Q: The target is a putative 3-ketoacyl-ACP reductase from Bacillota, possibly just one domain of it.

Target sequence: MLNEQVAIVTGASRGIGRQVAIQLAQSGAKVVVNYASNPSKAEEVVKAIEEFGGTAIPVQGDVSKPTEV

Starting nanobody, numbered sequentially along the chain: QVQLVESGGGSVQAGGSLRLSCAASGSISSIAFMAWFRQAPGKGREGVAVIGIGTYYADAVKGRFTISQDNAKNTLYLQMNSLKPEDTAMYYCAALLRRGSVYLLINPNDYHYWGQGTQVTVSS

Predicted complex (target, then binder):
Amino acid sequence: MLNEQVAIVTGASRGIGRQVAIQLAQSGAKVVVNYASNPSKAEEVVKAIEEFGGTAIPVQGDVSKPTEV
Amino acid sequence: QVQLVESGGGSVQAGGSLRLSCAASGSISSIAFMAWFRQAPGKGREGVAVIGIGTYYADAVKGRFTISQDNAKNTLYLQMNSLKPEDTAMYYCAALLRRGSVYLLINPNDYHYWGQGTQVTVSS
Repeated sequence: MLNEQVAIVTGASRGIGRQVAIQLAQSGAKVVVNYASNPSKAEEVVKAIEEFGGTAIPVQGDVSKPTEV
Repeated sequence: QVQLVESGGGSVQAGGSLRLSCAASGSISSIAFMAWFRQAPGKGREGVAVIGIGTYYADAVKGRFTISQDNAKNTLYLQMNSLKPEDTAMYYCAALLRRGSVYLLINPNDYHYWGQGTQVTVSS
């Protein structure tokens, strides 16, 4: 169980990432649904999570590029 | 290898402010997230704030603490306002390296590099 954890899933608007985001939320984690370019697909994943009582937010960004400290 | 060095801790009266700094050096291009954790006596390390893709704050500090970074100086900051005695703890800077597609942002066991910590003491 992942209660009280916060997970970010990269590429989570579709495919395997979408399924992982949903499963983490089903396990009790708050999920950040990361997407690069398609906010409406990310919002669909968030809505799906919220429909079963999970918690999620969509966040745009590209983890593959370095973030300078 | 990443080296992290905190500074800025100290003693302050309740309601006061402090700004913590964390200087990062080494292979910093591999970092996906930077975070502040804190540990009060007798307790585990708990996540305070995380920056990377957006920002995350623990509920206890929302609206009072702000995480930020200065890429030109490779420095992470935590601005702490409206401090309370329950904020008393050792504060640690931590780095989470880029790996795969799932990151647990407030699980200290997932963070790869840690600073030495800086003490914050808030008296009533």

All structures and effects on binding here are computed predictions, not measurements.

Assume I53→F is introduced into the nanobody. Is binding predicted to drop?

A: Yes, sharply. In the parent, meaning the best design so far, I53 of CDR2 nestles against target I8, V59, G61 and V63. The variant has no reliable bound structure, so the cause is uncertain, but a rigid aromatic ring may be too bulky here.

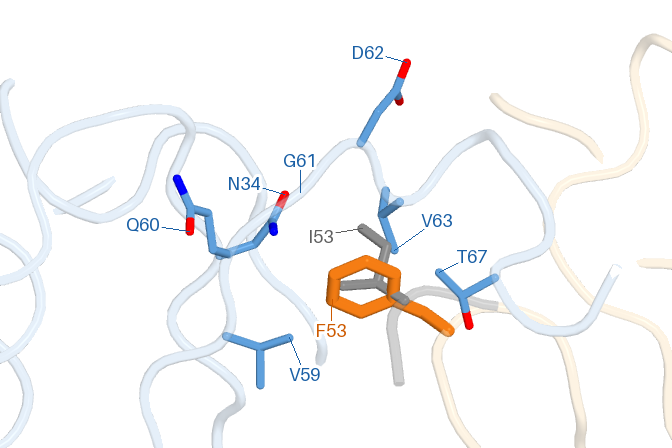
I53→F near target V59, G61 and V63, with the old side chain gray, the new one orange and target residues blue. Each close-up shows one of several predicted models, with close polar atoms joined by dashes; only those that persist from model to model count as bonds in the text.

Q: Is A32→V/R98→L predicted to be favourable or unfavourable for binding?

A: Strongly unfavourable. A32 in CDR1 only grazes target V63, while R98 in CDR3 lies against target V63 and S64 and hydrogen-bonds to the backbone of V63 and K65. Leucine cannot make those side-chain bonds, and valine adds bulk. The variant cannot be placed with confidence, and neither mutation can be blamed alone.

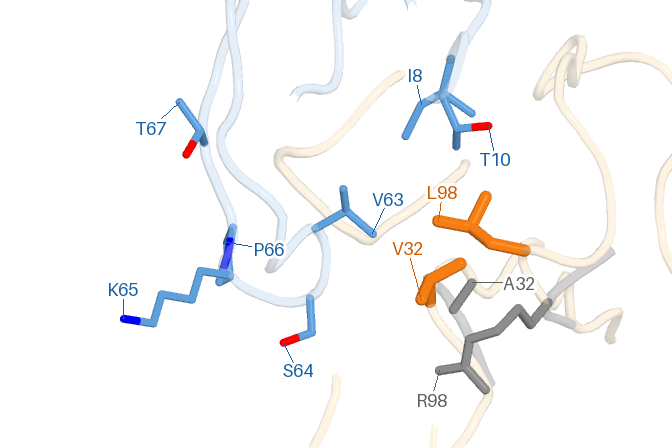
A32→V/R98→L beside target V63, S64 and K65.

Q: Would I53→P be a predicted gain or loss for binding?

A: A loss, again without a dependable pose. Proline shortens the reach toward target I8, V59 and V63 and constrains the backbone. Together with the phenylalanine result, this suggests the site needs isoleucine's shape as well as a nonpolar surface.

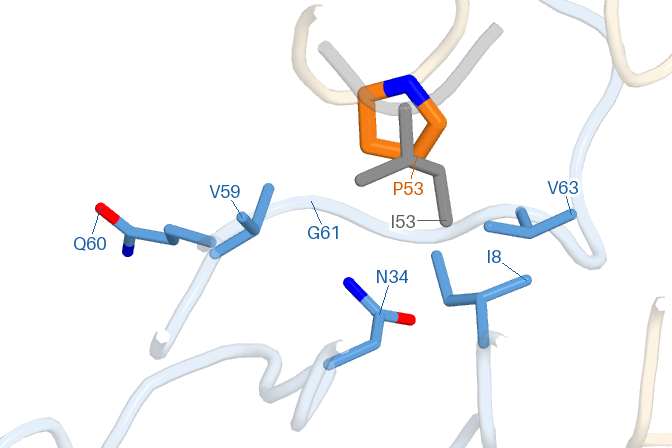
I53→P among target I8, V59, G61 and V63.

Q: Suppose Y103→N is introduced. Is binding expected to drop?

A: Yes, steeply. Y103 in CDR3 pairs its backbone with target I8, in a strand, and rests its ring on that residue. Asparagine could in principle keep the pairing, yet no convincing complex emerges. A small polar group probably covers this hydrophobic surface poorly.

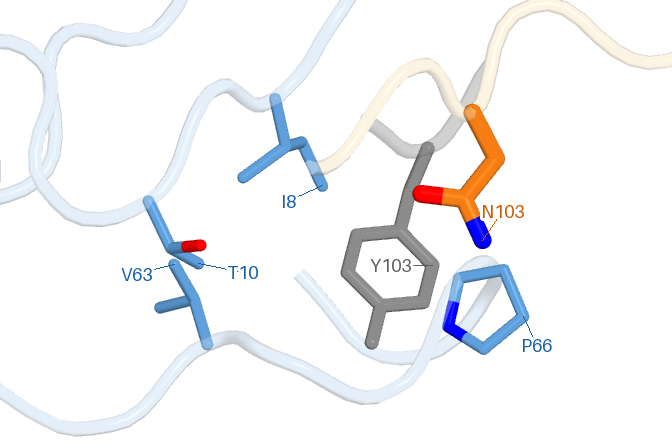
Y103→N near target I8, T10 and V63.

Q: State whether L105→I is favourable or unfavourable for predicted binding.

A: Favourable, and this variant becomes the parent. Both residues pair their backbone with target V6 and touch target V6 and I8. Elsewhere, binder V102 reaches target L24 in a helix, while binder I53 and Y103 lose side-chain contact with target I8. The contacts give no clear explanation, but isoleucine branches at its beta carbon, which may favour the extended backbone that strand pairing requires.

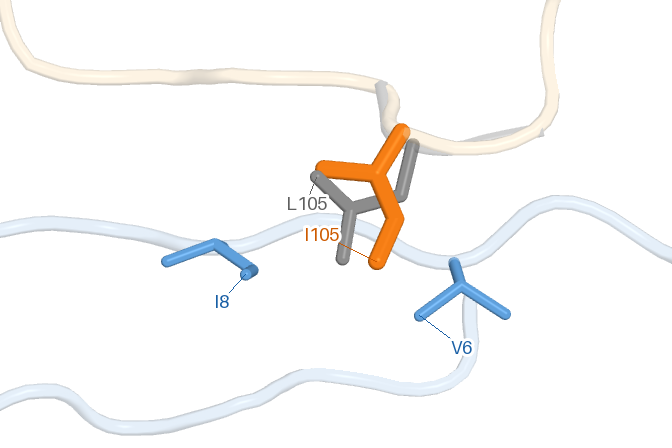
L105→I against target V6 and I8.

Q: Would G54→V/S101→T be a gain or a loss in the predictions?

A: A gain, and both are carried forward. G54 in CDR2 has no lasting contact, whereas valine reaches the target's strand residues V32 and V59. T101 in CDR3 keeps serine's backbone hydrogen bonds with target T10. Binder Y103 regains its packing against target I8, and binder V102 leaves target V9. Added hydrophobic contact and threonine's preference for strands could each help, and their shares cannot be separated.

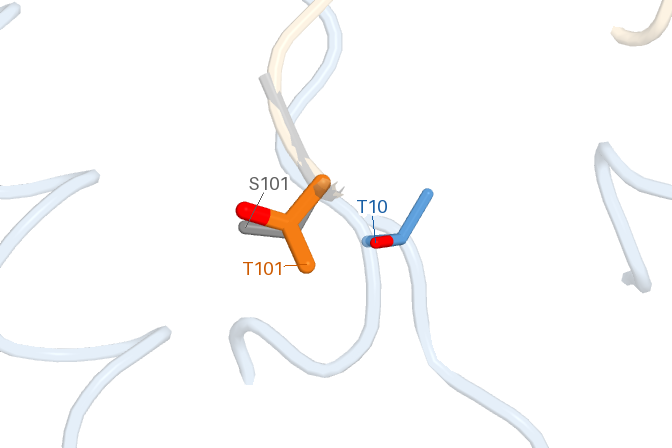
The S101→T part of the variant, next to target T10.

Q: With A32→E/Y56→M, is binding predicted to drop?

A: Yes, by a wide margin. E32 presses on target V63, which alanine only brushed, and M56 in CDR2 still touches target V6 as tyrosine did. Binder Y103 loses contact with target T10, and the backbone hydrogen bond from binder G52 to target T67 disappears. A charge against a nonpolar side chain may be costly, as may losing the aromatic ring.

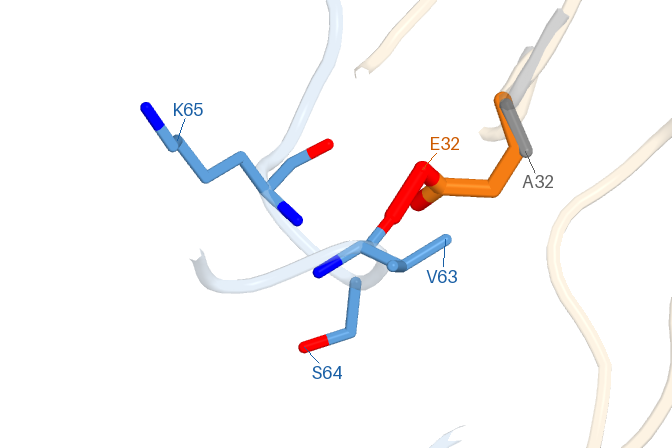
The A32→E part of the variant, by target V63, S64 and K65.

Q: Is I106→F expected to be favourable or unfavourable?

A: Unfavourable. I106 in CDR3 lies across target Q5 and V6, and phenylalanine keeps only V6. Binder V102 regains target V9, while binder G52 loses its bond to target T67. The flat ring seems to fit the start of the target strand less well than a branched aliphatic side chain.

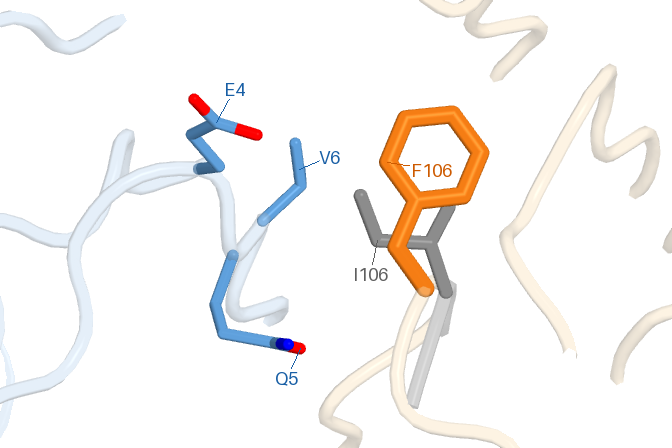
I106→F alongside target E4, Q5 and V6.

Q: Would G52→Y/I106→F be a predicted gain or loss?

A: A loss. In CDR2, Y52 trades glycine's bond to target T67 for a hydrogen bond with target N34 and packing against target I8 and V63. However, binder I53 loses target V63, binder V54 loses target V32 and V59, and binder K62 approaches the like-charged target K30. F106 again misses target Q5. Since I106→F is unfavourable alone, all that can be said of tyrosine is that it does not rescue the variant.

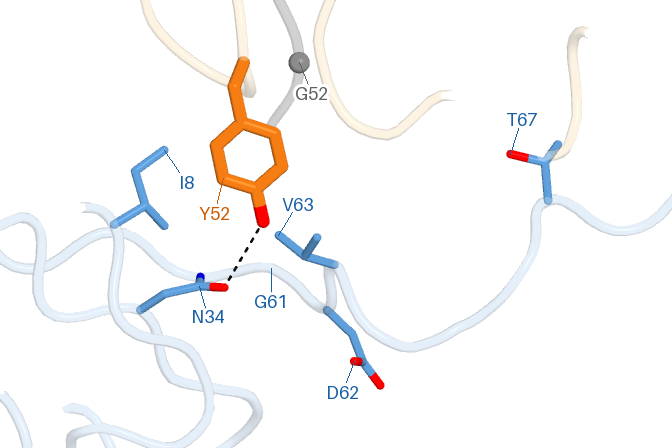
The G52→Y part of the variant, among target I8, N34, V63 and T67.

Q: Assume V54→L is introduced. Is binding predicted to drop?

A: No, it is predicted to stay about level, and the parent keeps valine. Leucine holds on to target V32 and exchanges target V59 for I8, apparently one hydrophobic contact being as good as another. The bond from binder G52 to target T67 also goes, suggesting it matters little.

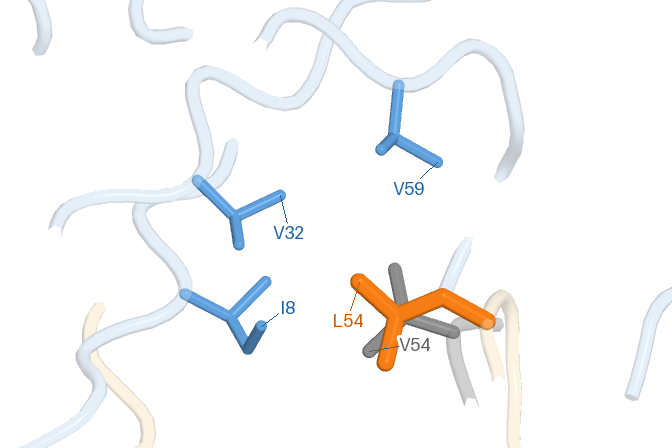
V54→L near target I8, V32 and V59.

Q: State whether I105→T is favourable or unfavourable for modelled binding.

A: Very unfavourable, with no trustworthy pose. Threonine is beta-branched like isoleucine, but it is smaller and would bring a hydroxyl to the nonpolar target V6 and I8. Branching alone appears insufficient without a hydrophobic side chain.

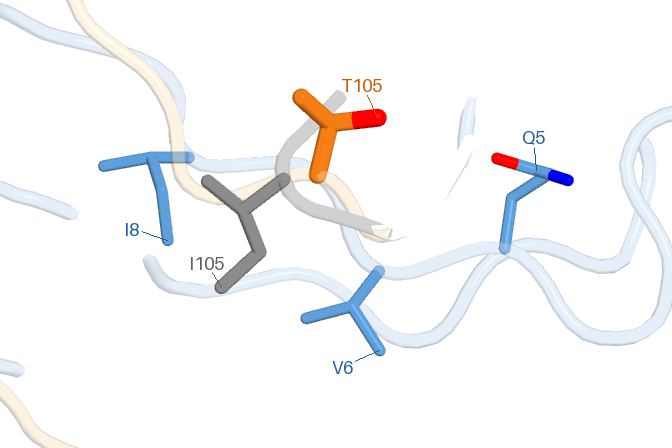
I105→T laid onto the parent's pose, by target Q5, V6 and I8.

Q: Would G52→A/N107→L be a gain or a loss for predicted binding?

A: Neither one, so the parent stands. A52 gives up the bond to target T67 and only skims target I8, V63 and the loop beyond. L107 in CDR3 is looser against target Q5 than asparagine. Binder I51 gains target P66, and binder I53 pairs its backbone with target V63, but binder F33 loses target I8 and V63, and binder R98 loses target S64. These shifts may cancel.

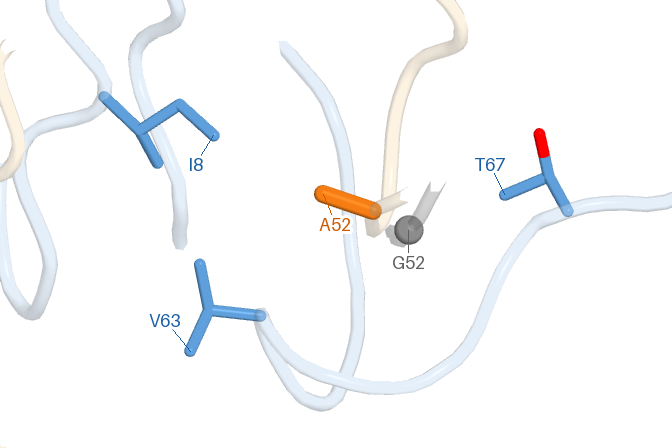
The G52→A part of the variant, near target I8, V63 and T67.

Q: Suppose R98→L is introduced by itself. Is binding expected to drop?

A: No, it is expected to rise, and this becomes the parent. Arginine here only leans on target S64, without the hydrogen bonds it made in the starting design. Leucine touches both target V63 and S64, although binder F33 loses V63 and binder G52 loses its bond to target T67. A nonpolar side chain plausibly suits this loop better than a charge lacking a partner. The poor result of A32→V/R98→L may therefore reflect the valine, or the different parent.

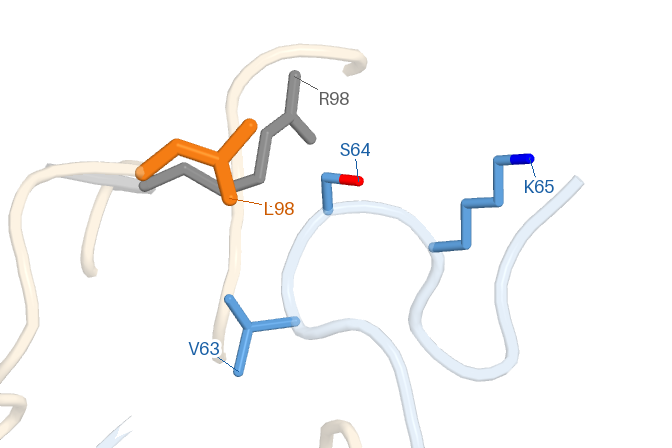
R98→L beside target V63, S64 and K65.

Q: Is I51→T predicted to be favourable or unfavourable?

A: Neither; it looks neutral and is not kept. I51 in CDR2 has no persistent contact with the target, and threonine makes only a glancing one with target V69. The position seems too peripheral for this change in polarity to matter.

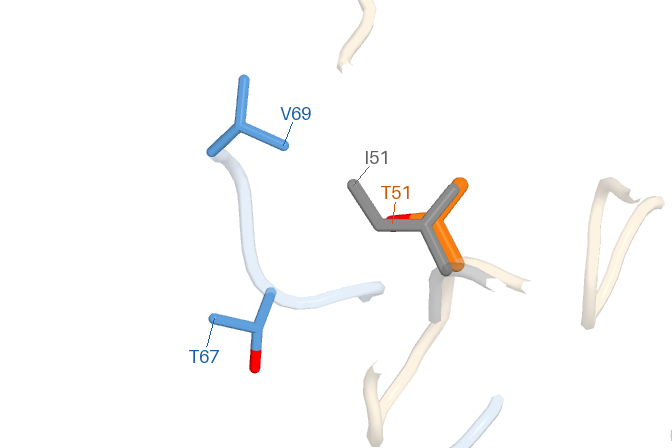
I51→T near target T67 and V69.

Q: Would Y103→W be a predicted gain or loss?

A: A large loss. Tryptophan keeps tyrosine's backbone pairing with target I8 and its contacts with target I8, T10 and V63, so those do not explain the result. Neighbouring binder V102 shifts from target L24 to V9, hinting that the larger ring displaces CDR3. With asparagine also faring badly, tyrosine's size may be close to what fits.

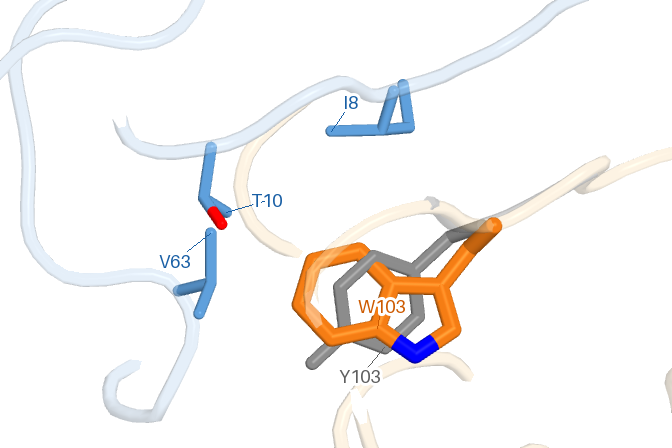
Y103→W against target I8, T10 and V63.

Q: Assume I105→L restores the original residue. Is binding predicted to drop?

A: Yes. The backbone pairing with target V6 and the contacts with target V6 and I8 are unchanged, so any cause is subtler. Isoleucine is now preferred in both an earlier and a later parent, consistent with a need for both beta branching and hydrophobicity.

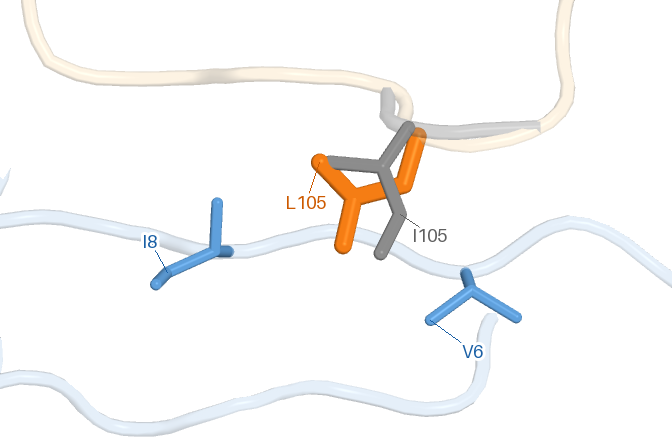
I105→L against target V6 and I8.

Q: State whether Y56→R/G100→S is favourable or unfavourable in the predictions.

A: Heavily unfavourable. R56 still touches target V6 but brings a positive charge close to target K30. In CDR3, S100 adds a backbone hydrogen bond to target T10, which glycine hardly reaches, and binder G52 recovers its bond to target T67. Repulsion or the lost ring may outweigh those bonds, though serine could also hamper a loop that relies on glycine's flexibility.

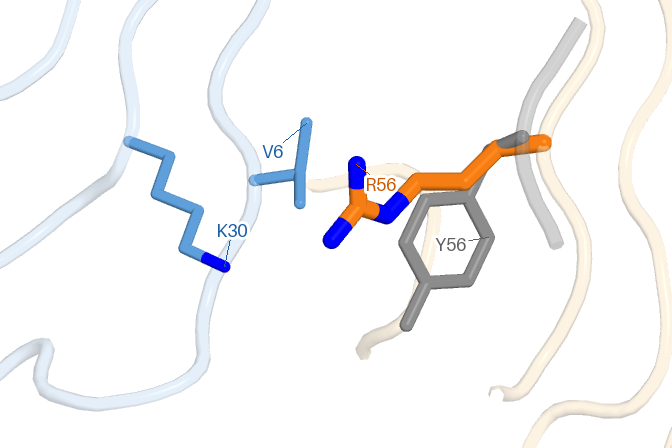
The Y56→R part of the variant, near target V6 and K30.

Q: Would I31→K/I106→P be an expected gain or loss?

A: A severe loss, with no credible bound arrangement. I31 in CDR1 has no stable target contact, whereas I106 covers target Q5 and V6. Proline could distort the backbone right beside binder I105's strand pairing. That makes it the likelier cause, but lysine is not cleared.

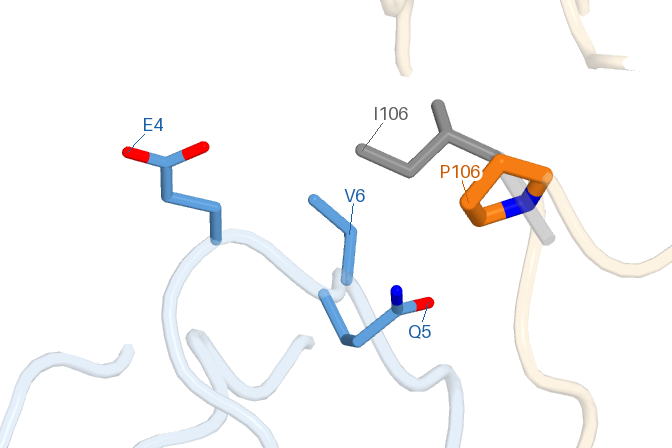
The I106→P part of the variant, alongside target E4, Q5 and V6.

Q: If F33→Y is introduced, is binding predicted to drop?

A: Yes, greatly. F33 in CDR1 rests against target I8. Tyrosine keeps that contact and adds target V63, while binder L98 loses V63. The extra hydroxyl may crowd the leucine, or sit among nonpolar groups without a hydrogen-bonding partner.

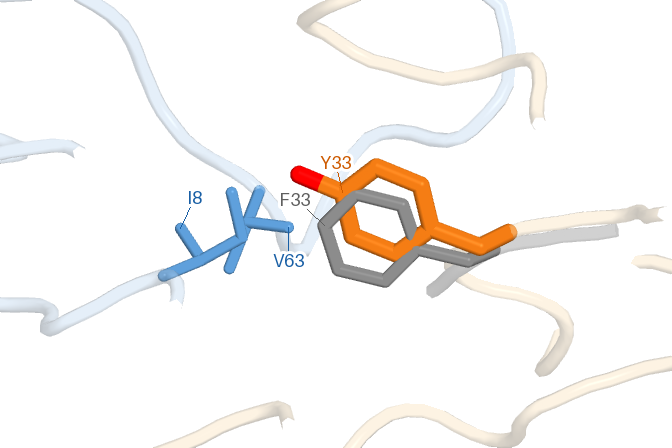
F33→Y near target I8 and V63.

Q: Which design comes out best overall?

A: The one carrying G54→V/R98→L/S101→T/L105→I. Its predicted binding is far better than the starting nanobody's, and its interface is modelled with confidence.

Final sequence: QVQLVESGGGSVQAGGSLRLSCAASGSISSIAFMAWFRQAPGKGREGVAVIGIVTYYADAVKGRFTISQDNAKNTLYLQMNSLKPEDTAMYYCAALLLRGTVYLIINPNDYHYWGQGTQVTVSS

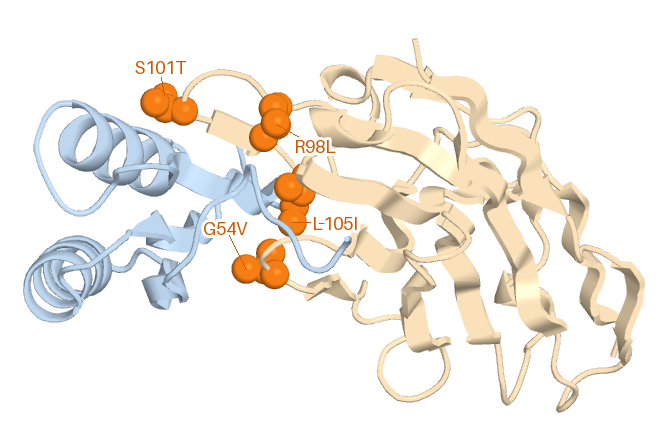
The whole final complex, with the target pale blue, the binder pale orange and side chains that differ from the start as orange spheres.

Q: What does this target want from a binder?

A: The predictions favour a CDR3 that runs along the target's first strand, with binder T101, Y103 and I105 pairing their backbones with target T10, I8 and V6. Position 105 does best with a hydrophobic, beta-branched residue, 103 with tyrosine and 106 with isoleucine. Between them, binder V102 and L104 supply nonpolar contact with target L24 and A7.

Around that strand, the predictions favour closely fitted hydrophobic side chains: F33 against target I8, I53 and L98 against target V63, and valine or leucine at 54. Y56 against target V6 and alanine at 32 are best retained, although the evidence there comes only from paired mutations.

They disfavour larger rings at binder positions 53, 103 and 106, proline at 53, and new polar groups at 33, 103 or 105. Less certainly, they disfavour proline at 106 and positive charge near target K30. Additional contacts or hydrogen bonds do not by themselves improve predicted binding; the fit of each side chain appears to matter more.